The binder covers a patch of 2-hydroxymuconate tautomerase made of two helical stretches and an adjoining loop, where alanine, proline and leucine side chains lie among charged ones. The binder is an 81-residue miniprotein that faces this patch mainly with three strands and the loops near them. All structures and effects on binding described here come from computational prediction, not from experiment.

Target sequence: MPGITLKISGEPNAELVRRVVPAITALTCEVLEKRPDQTVVVLDFVPHAHWFIHGRSLVEHGLNAFRLEVTVTDETNTKTQKARFHREAYGLLAELIGDLHAHSNVHVIDCRAGAYGYGGVTQEYRYQRG

Starting binder: SNDRDVLVVDIDKYRFVIVVSKKGTDLYVMKPGTYAEAGKDKDRLVYKYANDLKRILDKMGYSIIVTQEEDGNVTYRAWPQ

Each variant is compared with its parent, the best design so far. Mutations are always in the binder.

S21N alters the second strand, where the serine rests against target E95. The variant is predicted to be a far weaker binder than its parent, and has no reliable pose. The longer amide may fit poorly where a small hydroxyl sits comfortably.

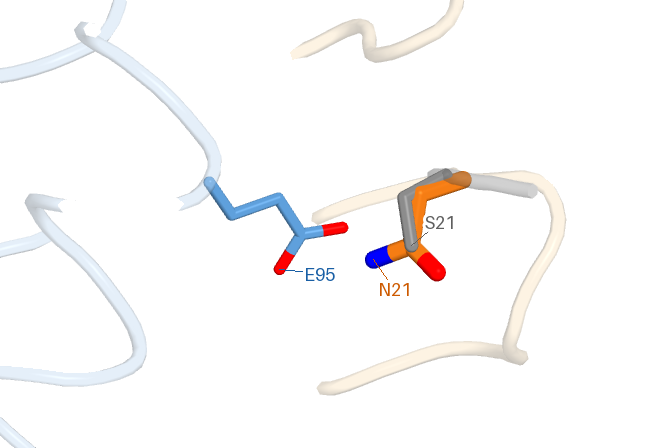
S21N laid onto the parent's pose near target E95, with the old side chain gray, the new one orange and target residues blue. Each close-up shows one of several predicted models, with close polar atoms joined by dashes; the text goes by what most predictions agree on, which may be fewer bonds.

Y35P replaces a loop tyrosine that lies against target E33 and K34. The predicted verdict is a much improved binder, and this becomes the parent. Proline keeps only the E33 contact and binder M30 loses target T25, but binder A36 now settles against target C29 and E30. Proline restricts the backbone, and probably shapes the loop so that its neighbour can reach the helix.

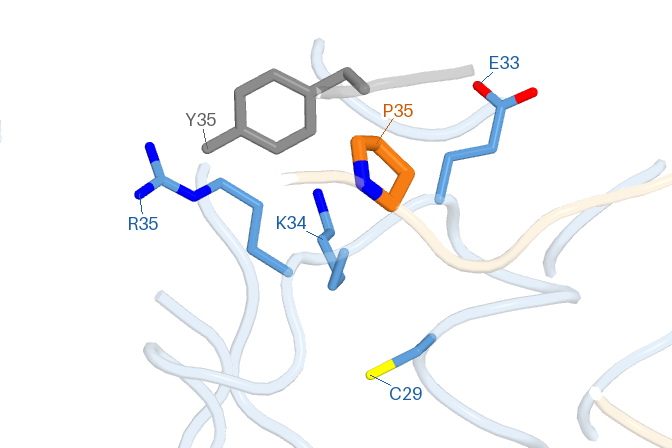
Y35P near target C29, E33, K34 and R35, with the old binder laid onto the new pose.

M30L changes a third-strand methionine that touches target A26 and P36. It appears to impair predicted binding severely, leaving no convincing placement. Both residues are hydrophobic, so shape is the likely issue: branched leucine may not follow the path of the slender methionine.

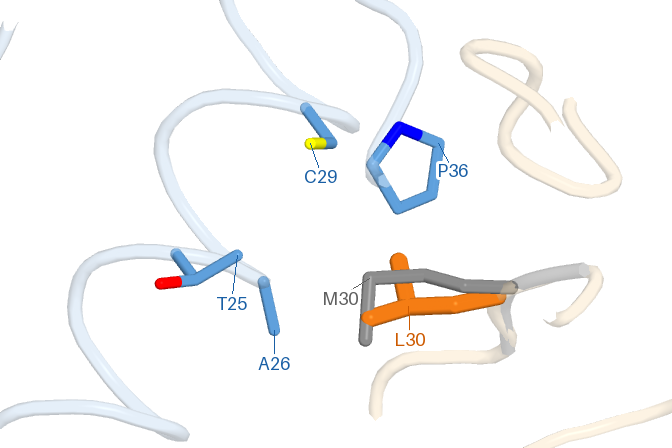
M30L laid onto the parent's pose near target T25, A26, C29 and P36.

A36Q lengthens the loop alanine that meets target C29 and E30. With it, predicted affinity falls sharply, and the binder's position becomes uncertain. A space that suits a methyl group may be too tight for glutamine.

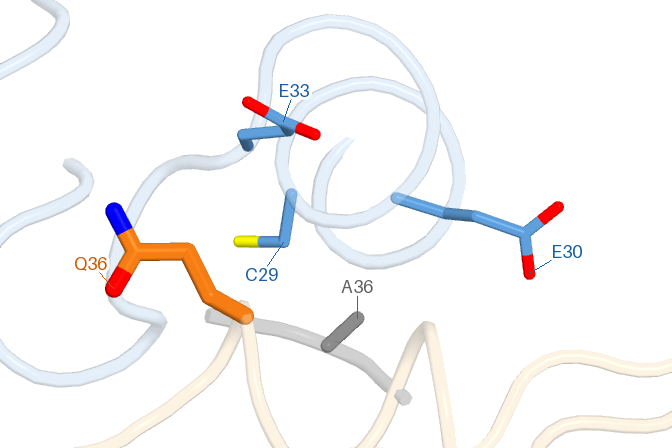
A36Q laid onto the parent's pose near target C29, E30 and E33.

R4D reverses a charge in the N-terminal loop, where arginine makes a backbone hydrogen bond with target R19 and leans on target E95 and L96. The variant is modelled as much the weaker binder, with no dependable pose. Repulsion between aspartate and E95 is a plausible cause.

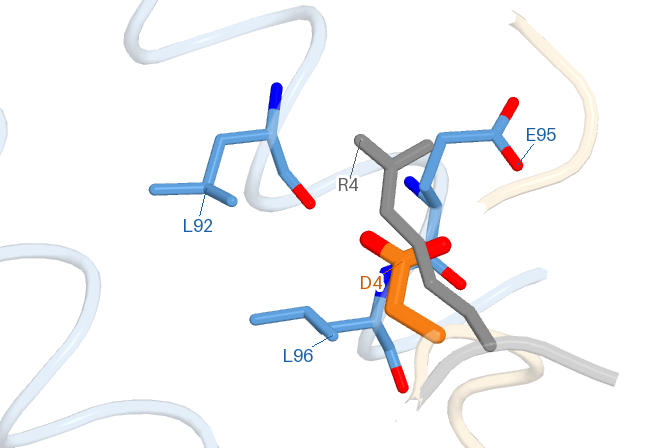
R4D laid onto the parent's pose near target L92, E95 and L96.

R4K exchanges the same arginine for another long, positive residue. The computed verdict is a roughly equivalent binder, so the parent stays. Lysine hydrogen-bonds to the backbone of target E95, and binder V17 gains contact with target P22. One flexible cation seems to serve about as well as the other.

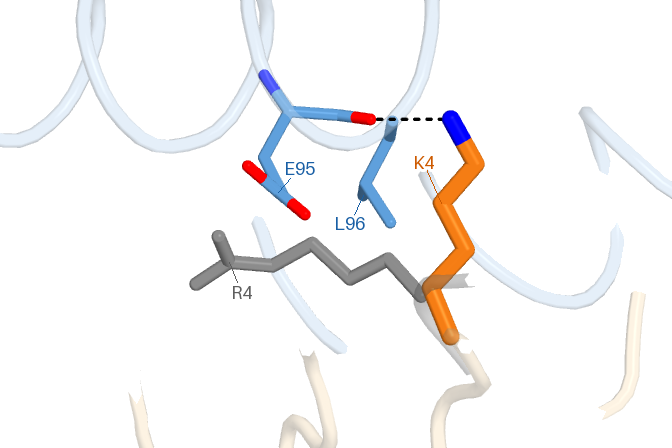
R4K beside target E95 and L96.

G33K adds a side chain to a loop glycine that shares a backbone hydrogen bond with target D37. Modelled binding suffers greatly, and no trustworthy pose emerges. The loop may need backbone angles that glycine adopts easily, or may simply lack room for lysine.

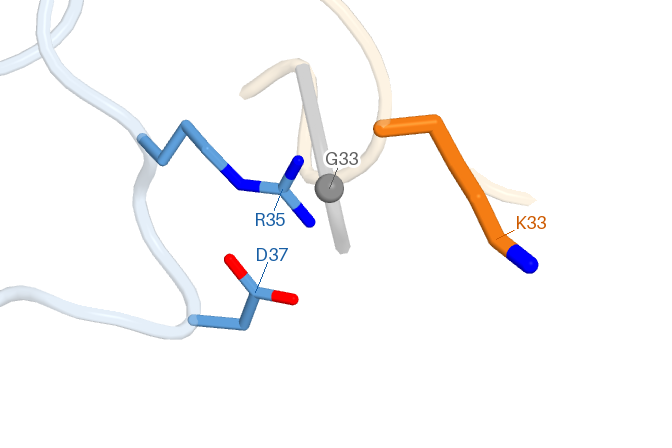
G33K beside target R35 and D37.

R4T puts a short, hydroxyl-bearing residue in place of the arginine next to target R19, E95 and L96. Predicted affinity rises, and the mutation is carried forward. Threonine retains those contacts and adds a hydrogen bond to E95, while binder V17 picks up target P22. Since lysine also gains that P22 contact without benefit, threonine's compact, hydrogen-bonded fit is the likelier explanation.

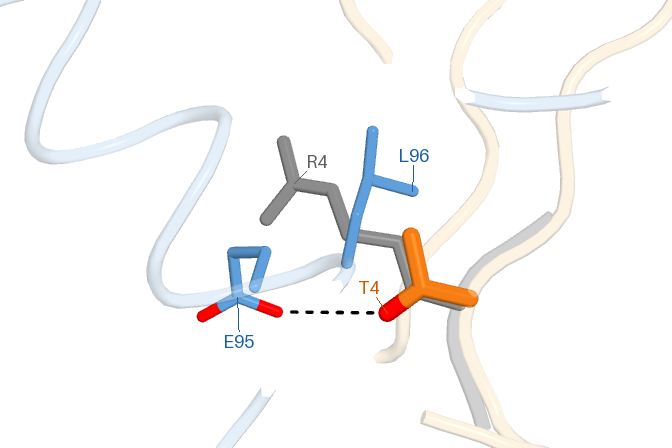
R4T beside target E95 and L96.

L27I moves the branch point of a third-strand leucine that only grazes target E30. The variant is predicted to bind far more weakly. Isoleucine makes no lasting target contact, and the interface contacts do not explain so large a loss.

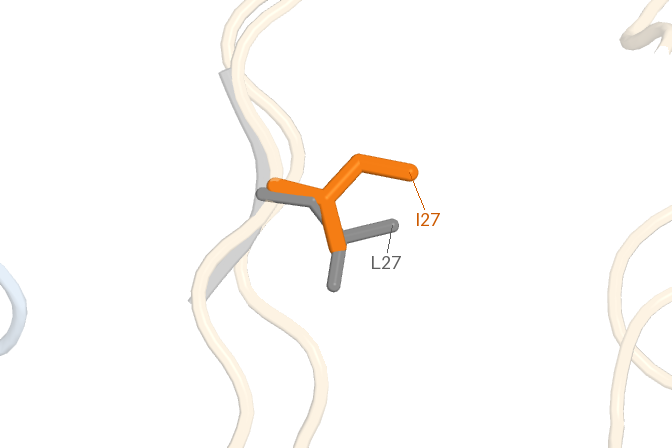
L27I, with no target residue near enough to be drawn.

Y28W enlarges the third-strand ring that lies across target A26, L27 and E30. The predicted verdict is an impaired binder. Tryptophan keeps these partners and even hydrogen-bonds to E30, so the contacts offer no clear cause. An added hydrogen bond does not guarantee a better design.

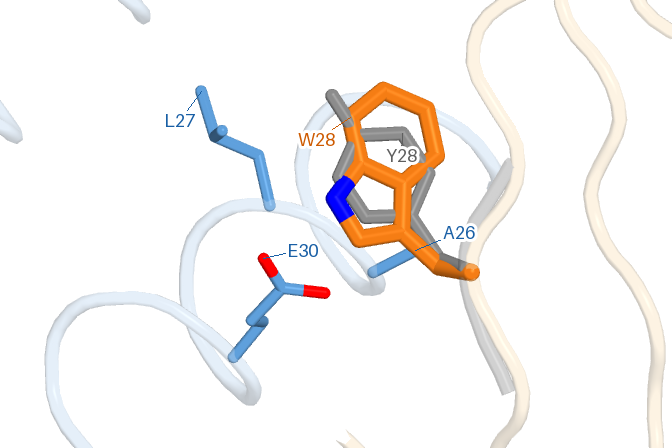
Y28W against target A26, L27 and E30.

T34V swaps hydroxyl for methyl on a loop threonine that brushes target K34, R35 and P36. It appears to have little effect on predicted binding and is not kept. Valine touches the same residues as lightly, though backbone hydrogen bonds form from binder G33 to target R35 and from binder A36 to target K34. The hydroxyl seems dispensable.

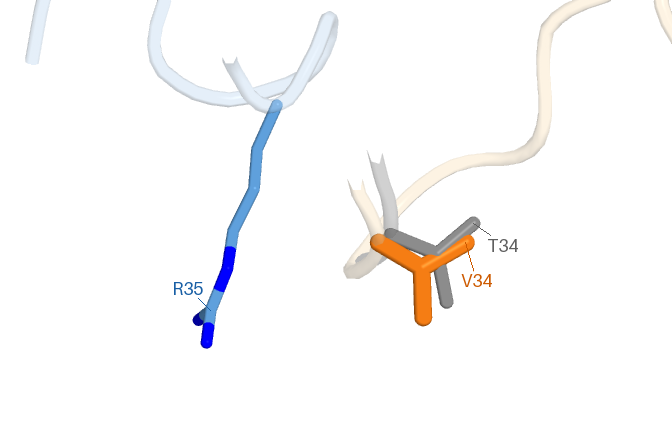
T34V beside target R35.

Y28R replaces the tyrosine over target A26, L27 and E30 with a charged chain. Computed affinity drops steeply. Arginine finds no stable partner and the binder shifts: its T4 loses the bond to target R19, and its D5 leaves target E15 and the salt bridge with R18. Although arginine could in principle pair with E30, this spot seems to prefer a ring of tyrosine's size.

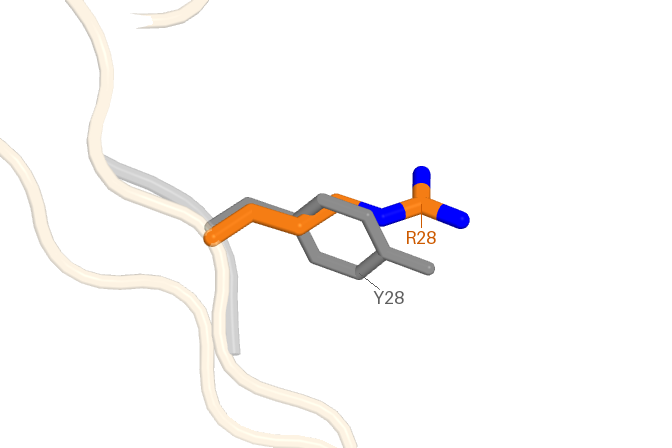
Y28R with the old binder laid onto the new pose and no target residue near enough to be drawn.

A36V puts a branched hydrophobe in place of the alanine against target C29 and E30. The variant is a far weaker binder in the prediction, with no reliable pose. Since nonpolar valine fares like polar glutamine, bulk is the probable problem.

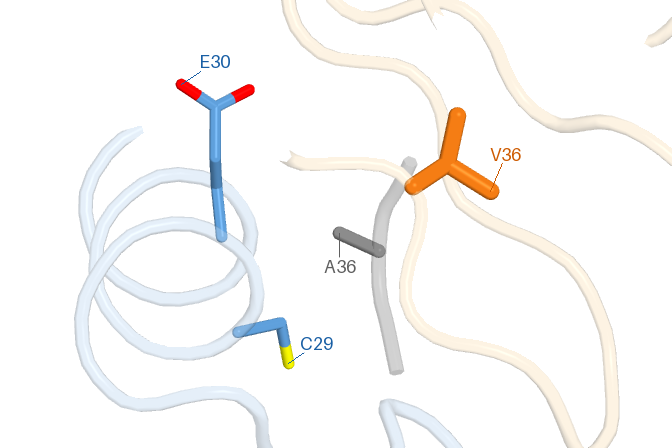
A36V laid onto the parent's pose near target C29 and E30.

V6D charges a first-strand valine that contacts target R19 and A23 and makes a backbone hydrogen bond with target R18. The modelled verdict is a badly impaired binder that cannot be placed with confidence. Despite the nearby arginines, aspartate probably sacrifices nonpolar packing and pays a price for shedding water.

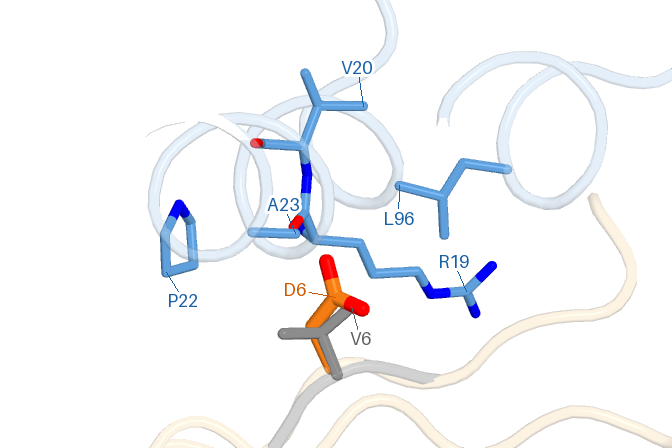
V6D laid onto the parent's pose near target R19, V20, P22, A23 and L96.

T34G removes the side chain that skims target K34, R35 and P36. It appears to weaken predicted binding. The light contacts persist, and binder D5 moves away from the like charge of target E15, neither of which explains a loss. Given that valine is tolerated, a branched residue here may steady the loop.

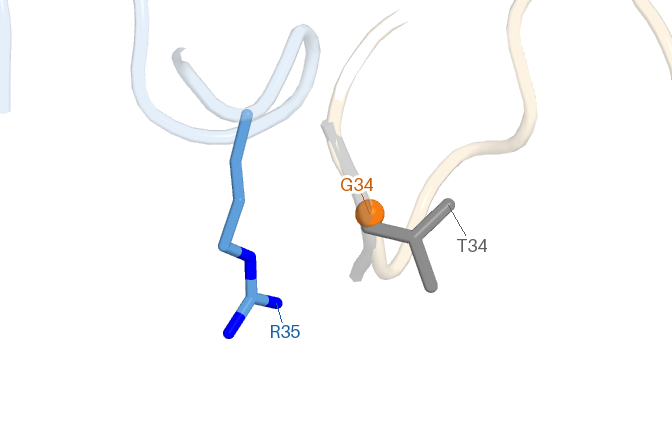
T34G beside target R35.

T4Y sets a large ring where threonine hydrogen-bonds with target R19 and E95 and touches L96. Expected affinity falls a long way, and no credible pose remains. This site accommodates flexible arginine and lysine, so rigid bulk may be what it cannot take.

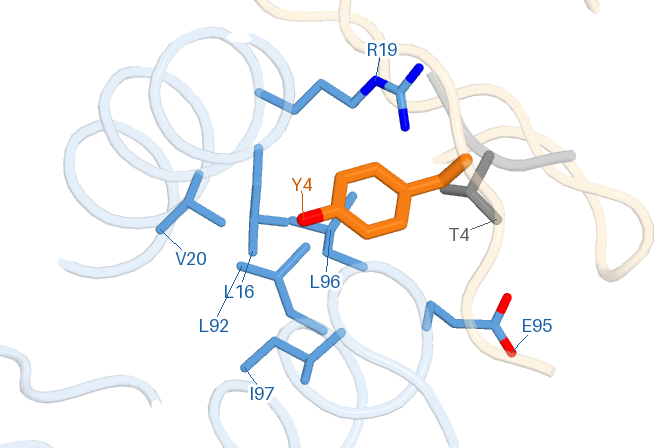
T4Y laid onto the parent's pose among target residues including R19, L92, E95 and L96.

A36L places a longer hydrophobe at the alanine facing target C29 and E30. The variant is computed to be much the weaker binder. Leucine holds no consistent contact, the pose moves, and binder V17 and G33 lose target P22 and D37, respectively. The extra volume probably pushes the loop off the helix.

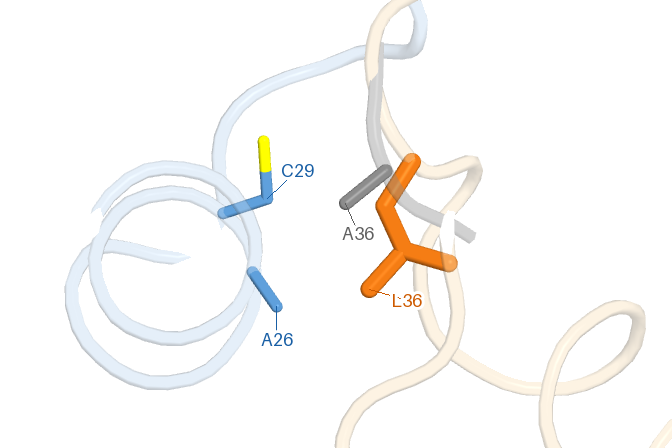
A36L near target A26 and C29, with the old binder laid onto the new pose.

D26R reverses the charge of a third-strand aspartate that has no persistent target contact. The predicted verdict is an improved binder, which becomes the parent. Arginine lies along target L92 and forms a salt bridge with target E95. Binder S21 also hydrogen-bonds to E95, and binder A36 gains a backbone-to-backbone bond with target C29, while binder M30 loses its C29 contact. Arginine's reach and charge probably both help, its hydrocarbon stem meeting the leucine and its tip the glutamate.

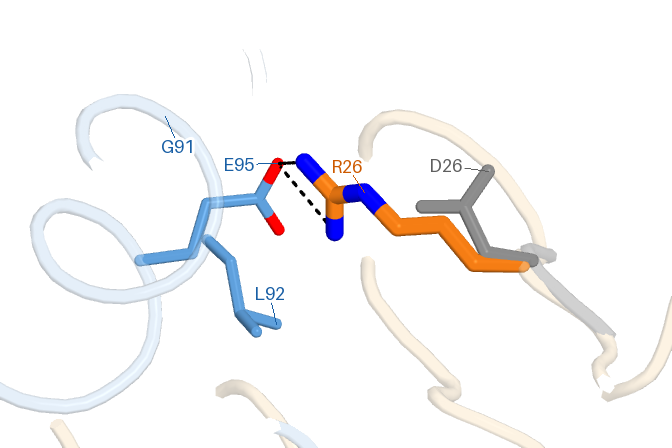
D26R beside target G91, L92 and E95.

A36V is now made in this parent, whose alanine touches target C29 and E30 and bonds to the C29 backbone. It appears to impair predicted binding, though less drastically than in the earlier parent. Valine only brushes E30 and loses C29, and binder P32 loses target D37. New contacts from binder M30 to target T25 and from binder A38 to target E30 apparently do not compensate. Crowding is again the likely cause.

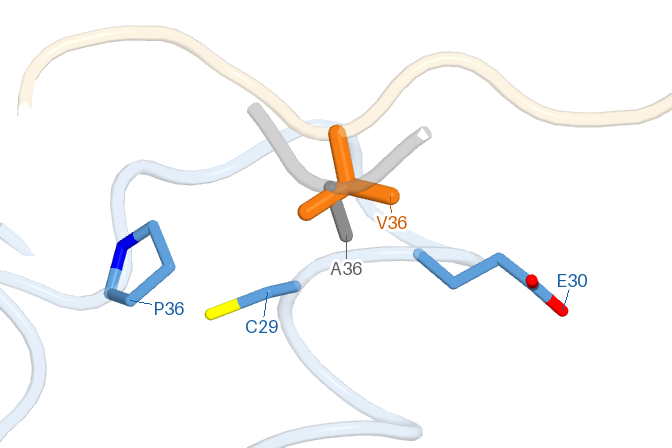
A36V beside target C29, E30 and P36.

The best design carries R4T, D26R and Y35P. It is predicted to bind far better than the start, and its interface is modelled with confidence.

Final binder: SNDTDVLVVDIDKYRFVIVVSKKGTRLYVMKPGTPAEAGKDKDRLVYKYANDLKRILDKMGYSIIVTQEEDGNVTYRAWPQ

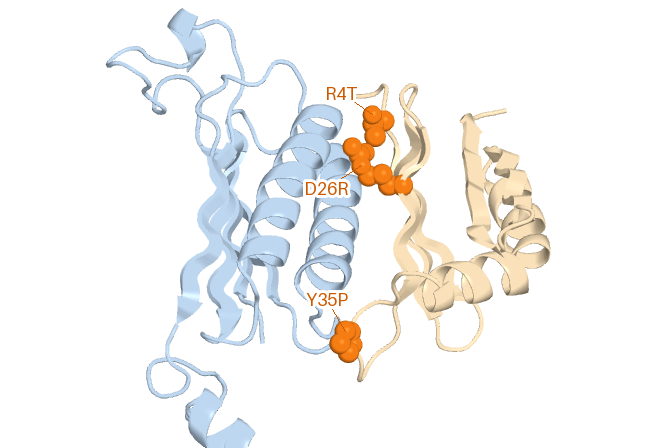
The final complex, with the target pale blue, the binder pale orange and the side chains from R4T, D26R and Y35P as orange spheres.

Against this target, the predictions favor a largely nonpolar centre. Binder valines 6, 8, 17 and 19 cover target P22, A23, A26 and L92, while binder Y28 and M30 supply a ring and a flexible chain around target A26. Toward the edges they favor matched polar groups: a compact threonine at binder position 4, serine 21 and arginine 26 directed at target E95, and salt bridges from binder D5 to target R18 and from binder K42 to target E30. The loop after the third strand does best with glycine at 33, threonine or valine at 34, proline at 35 and alanine at 36.

In the binder, the predictions argue against anything bulkier than alanine at 36, aspartate at 4 or 6, a large ring at 4, and tryptophan or arginine at 28. Even the mild-looking S21N, L27I and M30L are best avoided, since similar chemistry does not ensure a similar fit.